The target was a fibronectin type-III domain of human interleukin-13 receptor subunit alpha-1.

Target sequence: AVTELQCIWHNLSYMKCSWLPGRNTSPDTNYTLYYWHRSLEKIHQCENIFREGQYFGCSFDLTKVKDSSFEQHSVQIMVKDNAGKIKPSFNIVPLTSRV

Starting minibinder sequence: SLARLRRLANRISQAIGYLLLHLKDAEKRGDSQATINKIKRMIEYRYDLVNDYLRLIKRGNPSDAEIEALAGRMEAAIAEHEAFEAAVEAAHHH

Predicted structure:
Amino acid sequence: AVTELQCIWHNLSYMKCSWLPGRNTSPDTNYTLYYWHRSLEKIHQCENIFREGQYFGCSFDLTKVKDSSFEQHSVQIMVKDNAGKIKPSFNIVPLTSRV
Amino acid sequence: SLARLRRLANRISQAIGYLLLHLKDAEKRGDSQATINKIKRMIEYRYDLVNDYLRLIKRGNPSDAEIEALAGRMEAAIAEHEAFEAAVEAAHHH
């Protein structure tokens, strides 16, 4: 599994996630981030992984989610290596802040 | 307790992710409509469980009976998903 998986929803428009490789994971590992929300009707992929120092990350547009009912205000995240060699990492991001 | 319910909700959310990947693959393969509909029903029920959890947390101060009832539904759904994954793995493996 990756470590320090963190996701922040910015201005109700996009989400930026970052993580570090897990223990005993090659730094050359290729990742895909999946995200889903009931209002999006299917699973989505964020494949354009960026690097910032030691961190891997992905940013993706959630503007369509901002009109969801209050009861569905969370986005689910999974980070998976493309080779399927490591255990996937998950995060649930509450979308309850609307500043 | 609430900590147990939160852990179960996380597992349900993970199951949705896996089921969505299975649905994508099943549609790509052209699996039967019965198979696709079963996966969709499993996804919908699990979304309902997550929403029930969120409503309960937002309301605050849930009773032990409410916690146990939702936990039981979540545990049954987790067992169903584990059986589904085992069946998929058996059909795929030689």

All structures and effects on binding described here were predicted by computation, and none was measured in a laboratory.

The first variant, carrying S13L and G17V in the binder's first helix, was predicted to bind worse than the starting design and was dropped. S13 had grazed target W36, Q76 and I92, and G17 had grazed target W36 and I43. With both enlarged, the binder could not be placed reliably. Small residues may have let the helix lie close to the target, although neither mutation was tested alone.

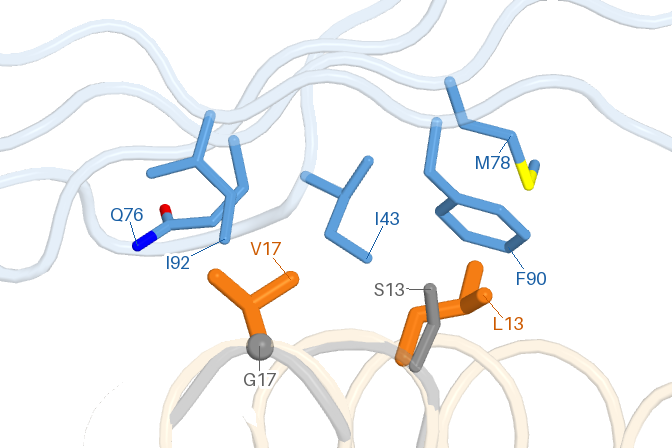
S13L and G17V near target I43, Q76, M78, F90 and I92, with the old binder overlaid on the new pose, old side chains gray, new ones orange and target residues blue. Only one of the repeated predictions is pictured each time, with dashes for its possible hydrogen bonds; the text counts only contacts that most of the models share.

In silico, Q14W with K24L lowered affinity relative to the starting design. On helix 1, Q14 had rested against target F90, and K24 had hydrogen-bonded to target Q45. A leucine side chain cannot make that bond, and tryptophan needs much more room than glutamine, but no dependable complex emerged to show which mattered.

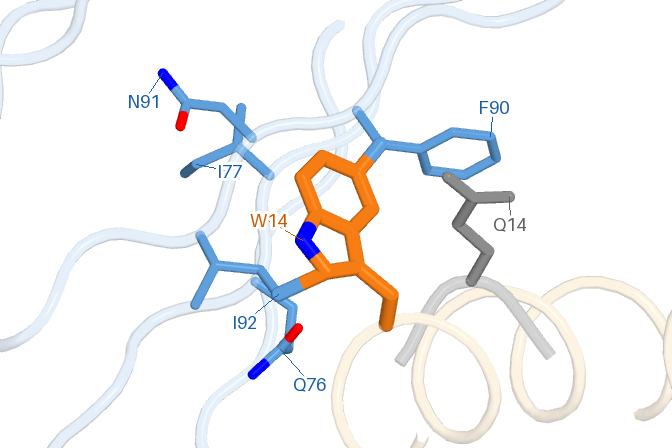
Q14W with target Q76, I77, F90, N91 and I92.

With E44Y and K58W in helix 2, the modelled association deteriorated. E44 had formed a salt bridge with target R38, while K58 had lain against target F70. The pair exchanged two charges for bulky rings and left the binding geometry uncertain, so neither mutation could be blamed individually.

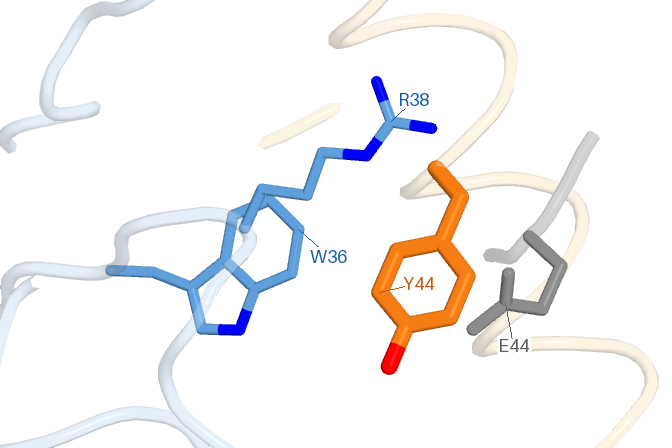
E44Y beside target W36 and R38.

Y47R reduced predicted engagement of the target. This helix 2 tyrosine had leaned on target W36 and R38, and the variant had no trustworthy placement. Arginine probably sacrificed useful aromatic packing while bringing a positive charge close to that of target R38.

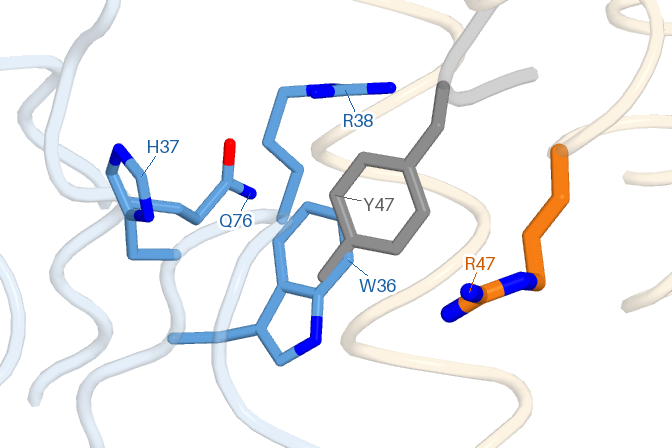
Y47R among target W36, H37, R38 and Q76.

The H81Y variant kept about the same computed binding strength as the starting design and was not adopted. Neither residue at this helix 3 position made lasting contact with the target. Elsewhere, binder Y18, N51 and L54 gained contacts with target M78, H73 and S74, respectively, while binder R55 lost its salt bridge to target E71, for no net benefit.

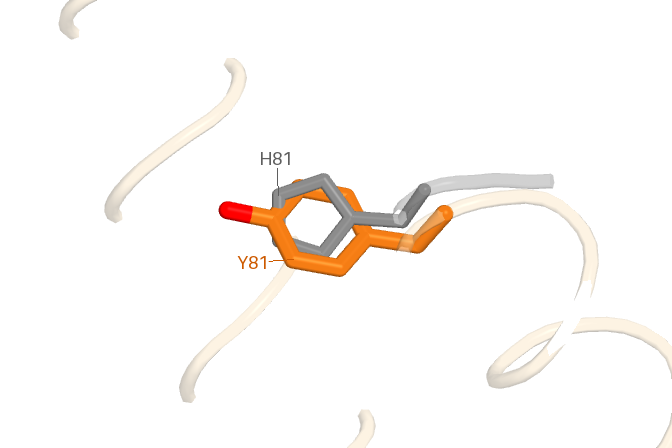
H81Y, with no target residue near enough to be drawn.

The binder carrying Q14M matched the starting design in predicted binding. Methionine lay against target F90 as glutamine had, suggesting that either flexible side chain could cover the ring from helix 1. Binder Y47 picked up target H37, while binder L21 lost its packing against target I43. The mutation was not kept.

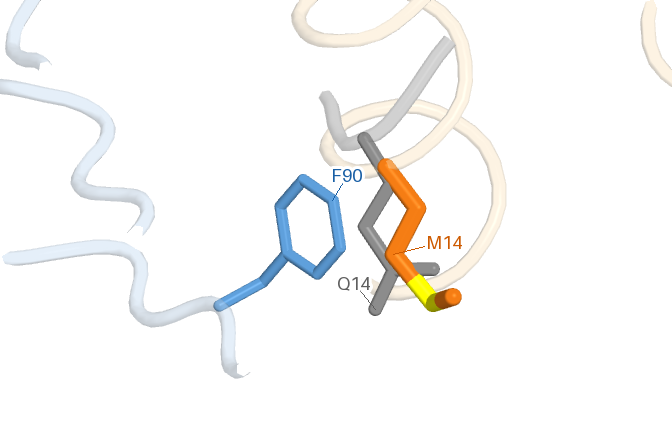
Q14M next to target F90.

The Y18L variant was dropped, as it was expected to bind worse. From helix 1, Y18 had covered target P88 and F90, and with leucine the binder's position became uncertain. Aromatic rings pack well against both proline and phenylalanine, so hydrophobicity without the ring's shape and reach was probably insufficient.

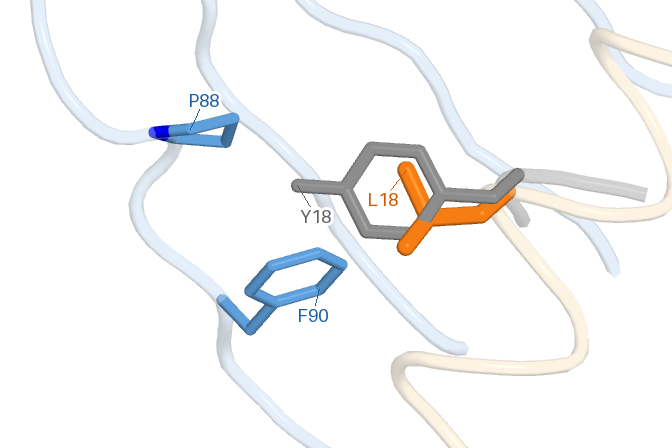
Y18L beside target P88 and F90.

In silico, E44Q left affinity essentially unaltered and was set aside. The salt bridge from this helix 2 position to target R38 dwindled to a glancing contact, and the bridge between binder R55 and target E71 also disappeared. Meanwhile, binder L20 reached target K42, and binder Y47 gained packing with target H37 and a backbone hydrogen bond to target H73. The charge at position 44 appeared dispensable, perhaps because binder D48 also paired with target R38.

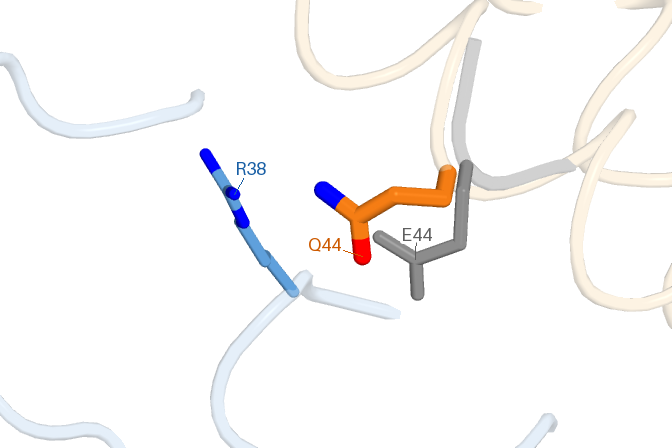
E44Q with target R38.

With S13K, the predicted association weakened. The helix 1 serine had only brushed target W36, Q76 and I92, yet replacing it left no credible bound arrangement. A long, charged side chain may have been hard to fit into this partly hydrophobic space. Crowding would also fit the earlier variant containing S13L: light contact need not mean spare room.

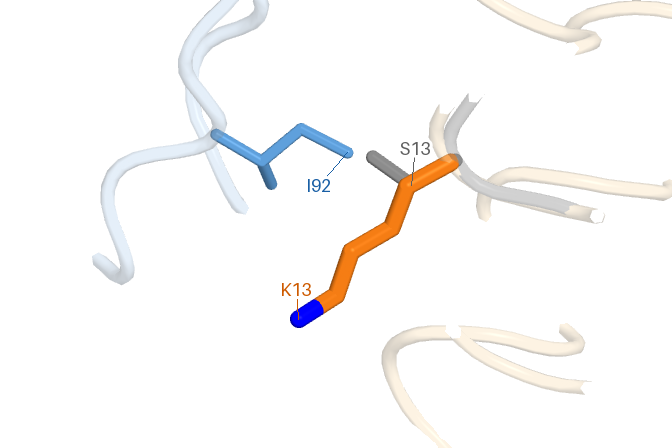
S13K near target I92, with the old binder overlaid on the new pose.

K24F with L54G gave modelled engagement comparable to that of the starting design, and neither was retained. On helix 1, the hydrogen bond to target Q45 gave way to faint phenylalanine contacts with target I43 and Q45. On helix 2, glycine lost the leucine's marginal contact with target E71. New contacts may have compensated: binder L21 met target K80, binder I43 met target W36, and binder Y47 hydrogen-bonded to the backbone of target Q72.

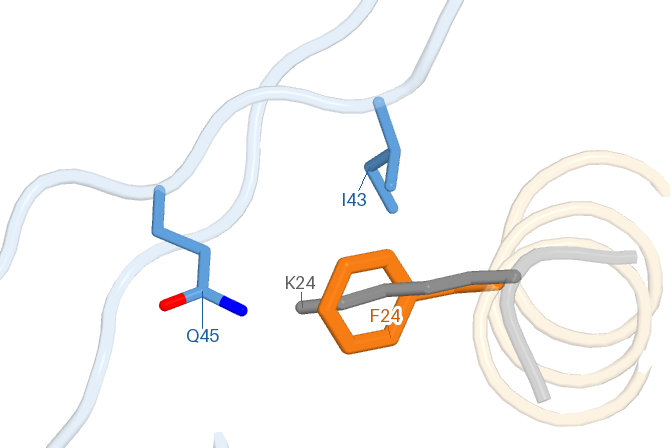
K24F beside target I43 and Q45.

The interaction made by the variant with Q14W and K58Y lost predicted strength. The original residues had contacted target F90 and F70, respectively, and their replacements could not be located with confidence. Both variants containing Q14W fared worse whereas Q14M was tolerated, hinting that tryptophan was too bulky there, although it was never tested alone.

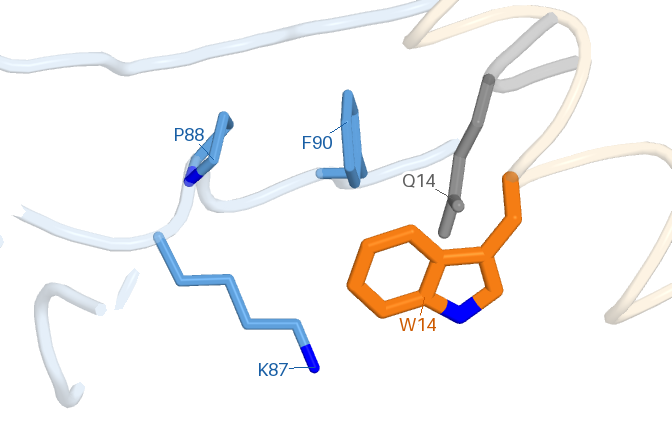
Q14W with target K87, P88 and F90.

The binder carrying Y18L and K58R underperformed the starting design, still the best design so far, in computed binding. Y18 had sat against target P88 and F90, and K58 against target F70, but the variant gave no reliable complex. Since Y18L alone had already been unfavorable, the simplest reading was that the conservative change at position 58 could not make up for the missing ring.

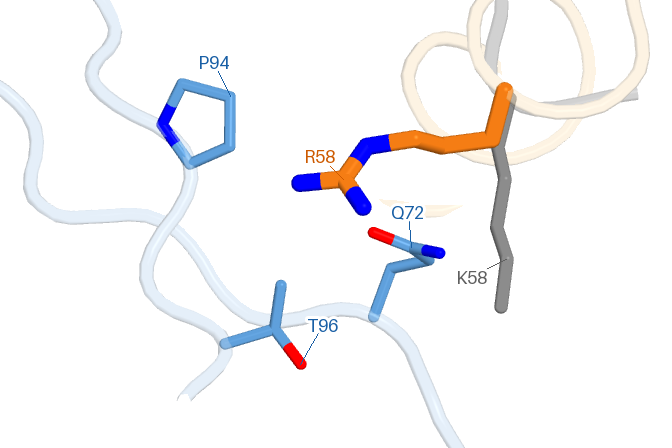
K58R near target Q72, P94 and T96, with the old binder overlaid on the new pose.

The variant with N10M and N51T was predicted to bind better and became the best design so far. On helix 1, N10 had only skimmed target I92, whereas methionine packed against it, a natural pairing of hydrophobic side chains. On helix 2, N51 had loosely approached target R38, E71 and Q72, whereas threonine hydrogen-bonded to that arginine. Binder L20 also gained contact with target K42. Either mutation, or both, could have supplied the benefit, and both were carried forward.

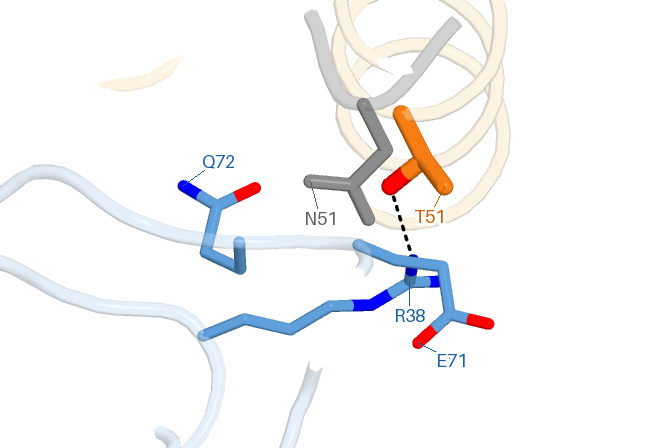
N51T among target R38, E71 and Q72.

In silico, adding K24R to that design raised affinity, and the mutation was kept. Arginine hydrogen-bonded from helix 1 to target Q45, just as lysine had, while binder T51 lost its bond to target R38. The broader guanidinium group may have offered better bonding geometry, but the contacts alone did not explain the gain.

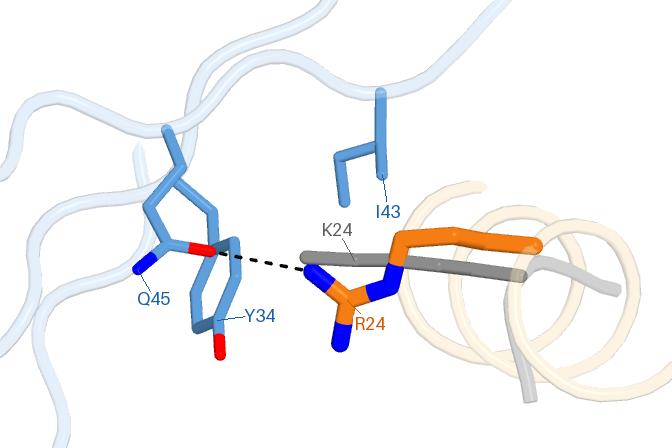
K24R beside target Y34, I43 and Q45.

With A9R added, the modelled association improved greatly over the best design so far, and this mutation was also retained. The helix 1 alanine had made no persistent contact, and arginine reached target S74, Q76 and I92 only lightly. However, binder S13 gained a backbone hydrogen bond to target W36 and packing against target Q76, while binder V50 met target H73. The large gain may therefore have come from better seating of the surrounding interface more than from the arginine's own contacts.

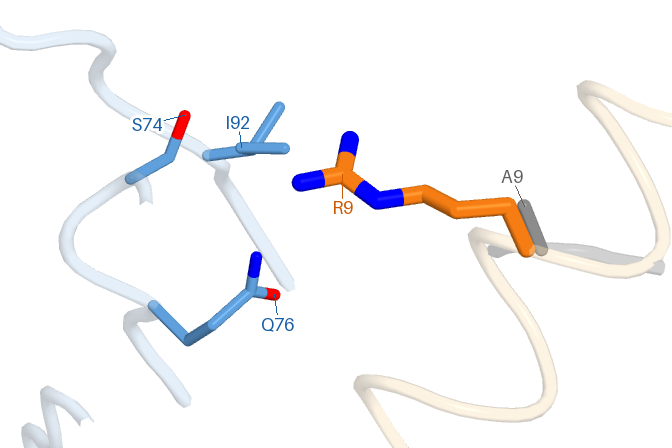
A9R near target S74, Q76 and I92.

V50E left predicted engagement comparable to that of the best design so far and was not adopted. On helix 2, valine's packing against target H73 was exchanged for a glutamate hydrogen bond to target Q76. Binder R9 and L21 gained packing with target I92 and M78, respectively, but binder S13 lost its newly formed contacts and binder I16 lost its packing with target W36. The gains and losses apparently cancelled.

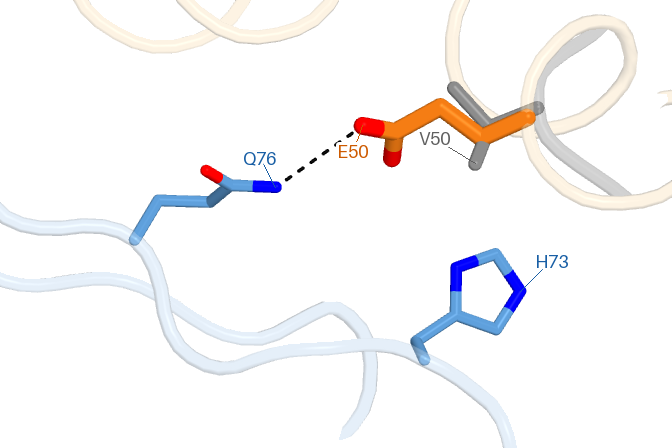
V50E with target H73 and Q76.

The best design overall thus carried A9R, N10M, K24R and N51T. It was predicted to bind far better than the starting design, with a confidently modelled interface.

Final sequence: SLARLRRLRMRISQAIGYLLLHLRDAEKRGDSQATINKIKRMIEYRYDLVTDYLRLIKRGNPSDAEIEALAGRMEAAIAEHEAFEAAVEAAHHH

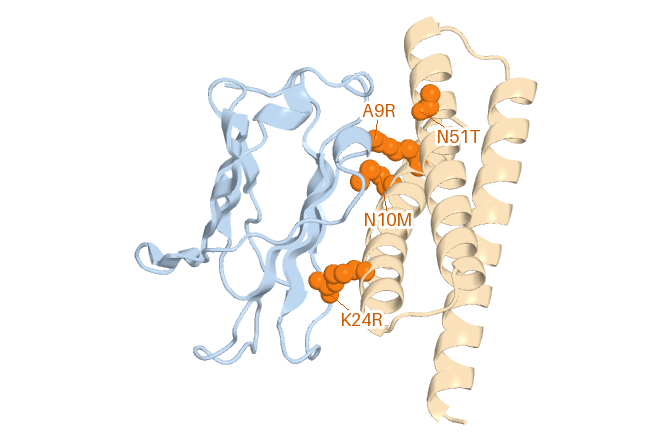
The whole final complex, with the target pale blue, the binder pale orange and the side chains of A9R, N10M, K24R and N51T as orange spheres.

Taken together, the predictions favored a first helix that covered the target's hydrophobic residues. In the final model, binder I16, L20 and L21 covered the patch formed by target Y34, W36 and I43, and binder M10 met target I92. Binder Y18 lay against target M78 and F90 and appeared to need its ring, while position 14 accepted glutamine or methionine against target F90. Arginine was favored at binder position 24, beside target Q45, and especially at position 9.

On helix 2, the predictions favored surrounding target R38 with acidic, aromatic and hydrogen-bonding partners. Binder E44 and D48 supplied salt bridges, although glutamine was tolerated at 44, and Y47 supplied packing and a backbone hydrogen bond. Binder T51 bonded to target R38 and H73 in the final model, while binder V50 and L54 added hydrophobic contact with that histidine.

The changes to avoid, by these predictions, were lysine in place of the small serine at binder position 13, leucine at 18 and arginine at 47. Valine at 17, tryptophan at 14 and aromatic residues at 44 or 58 were suspect, but appeared only alongside other mutations. The favored design kept its small residues and interface tyrosines, and added longer side chains toward the ends of the first helix's binding face.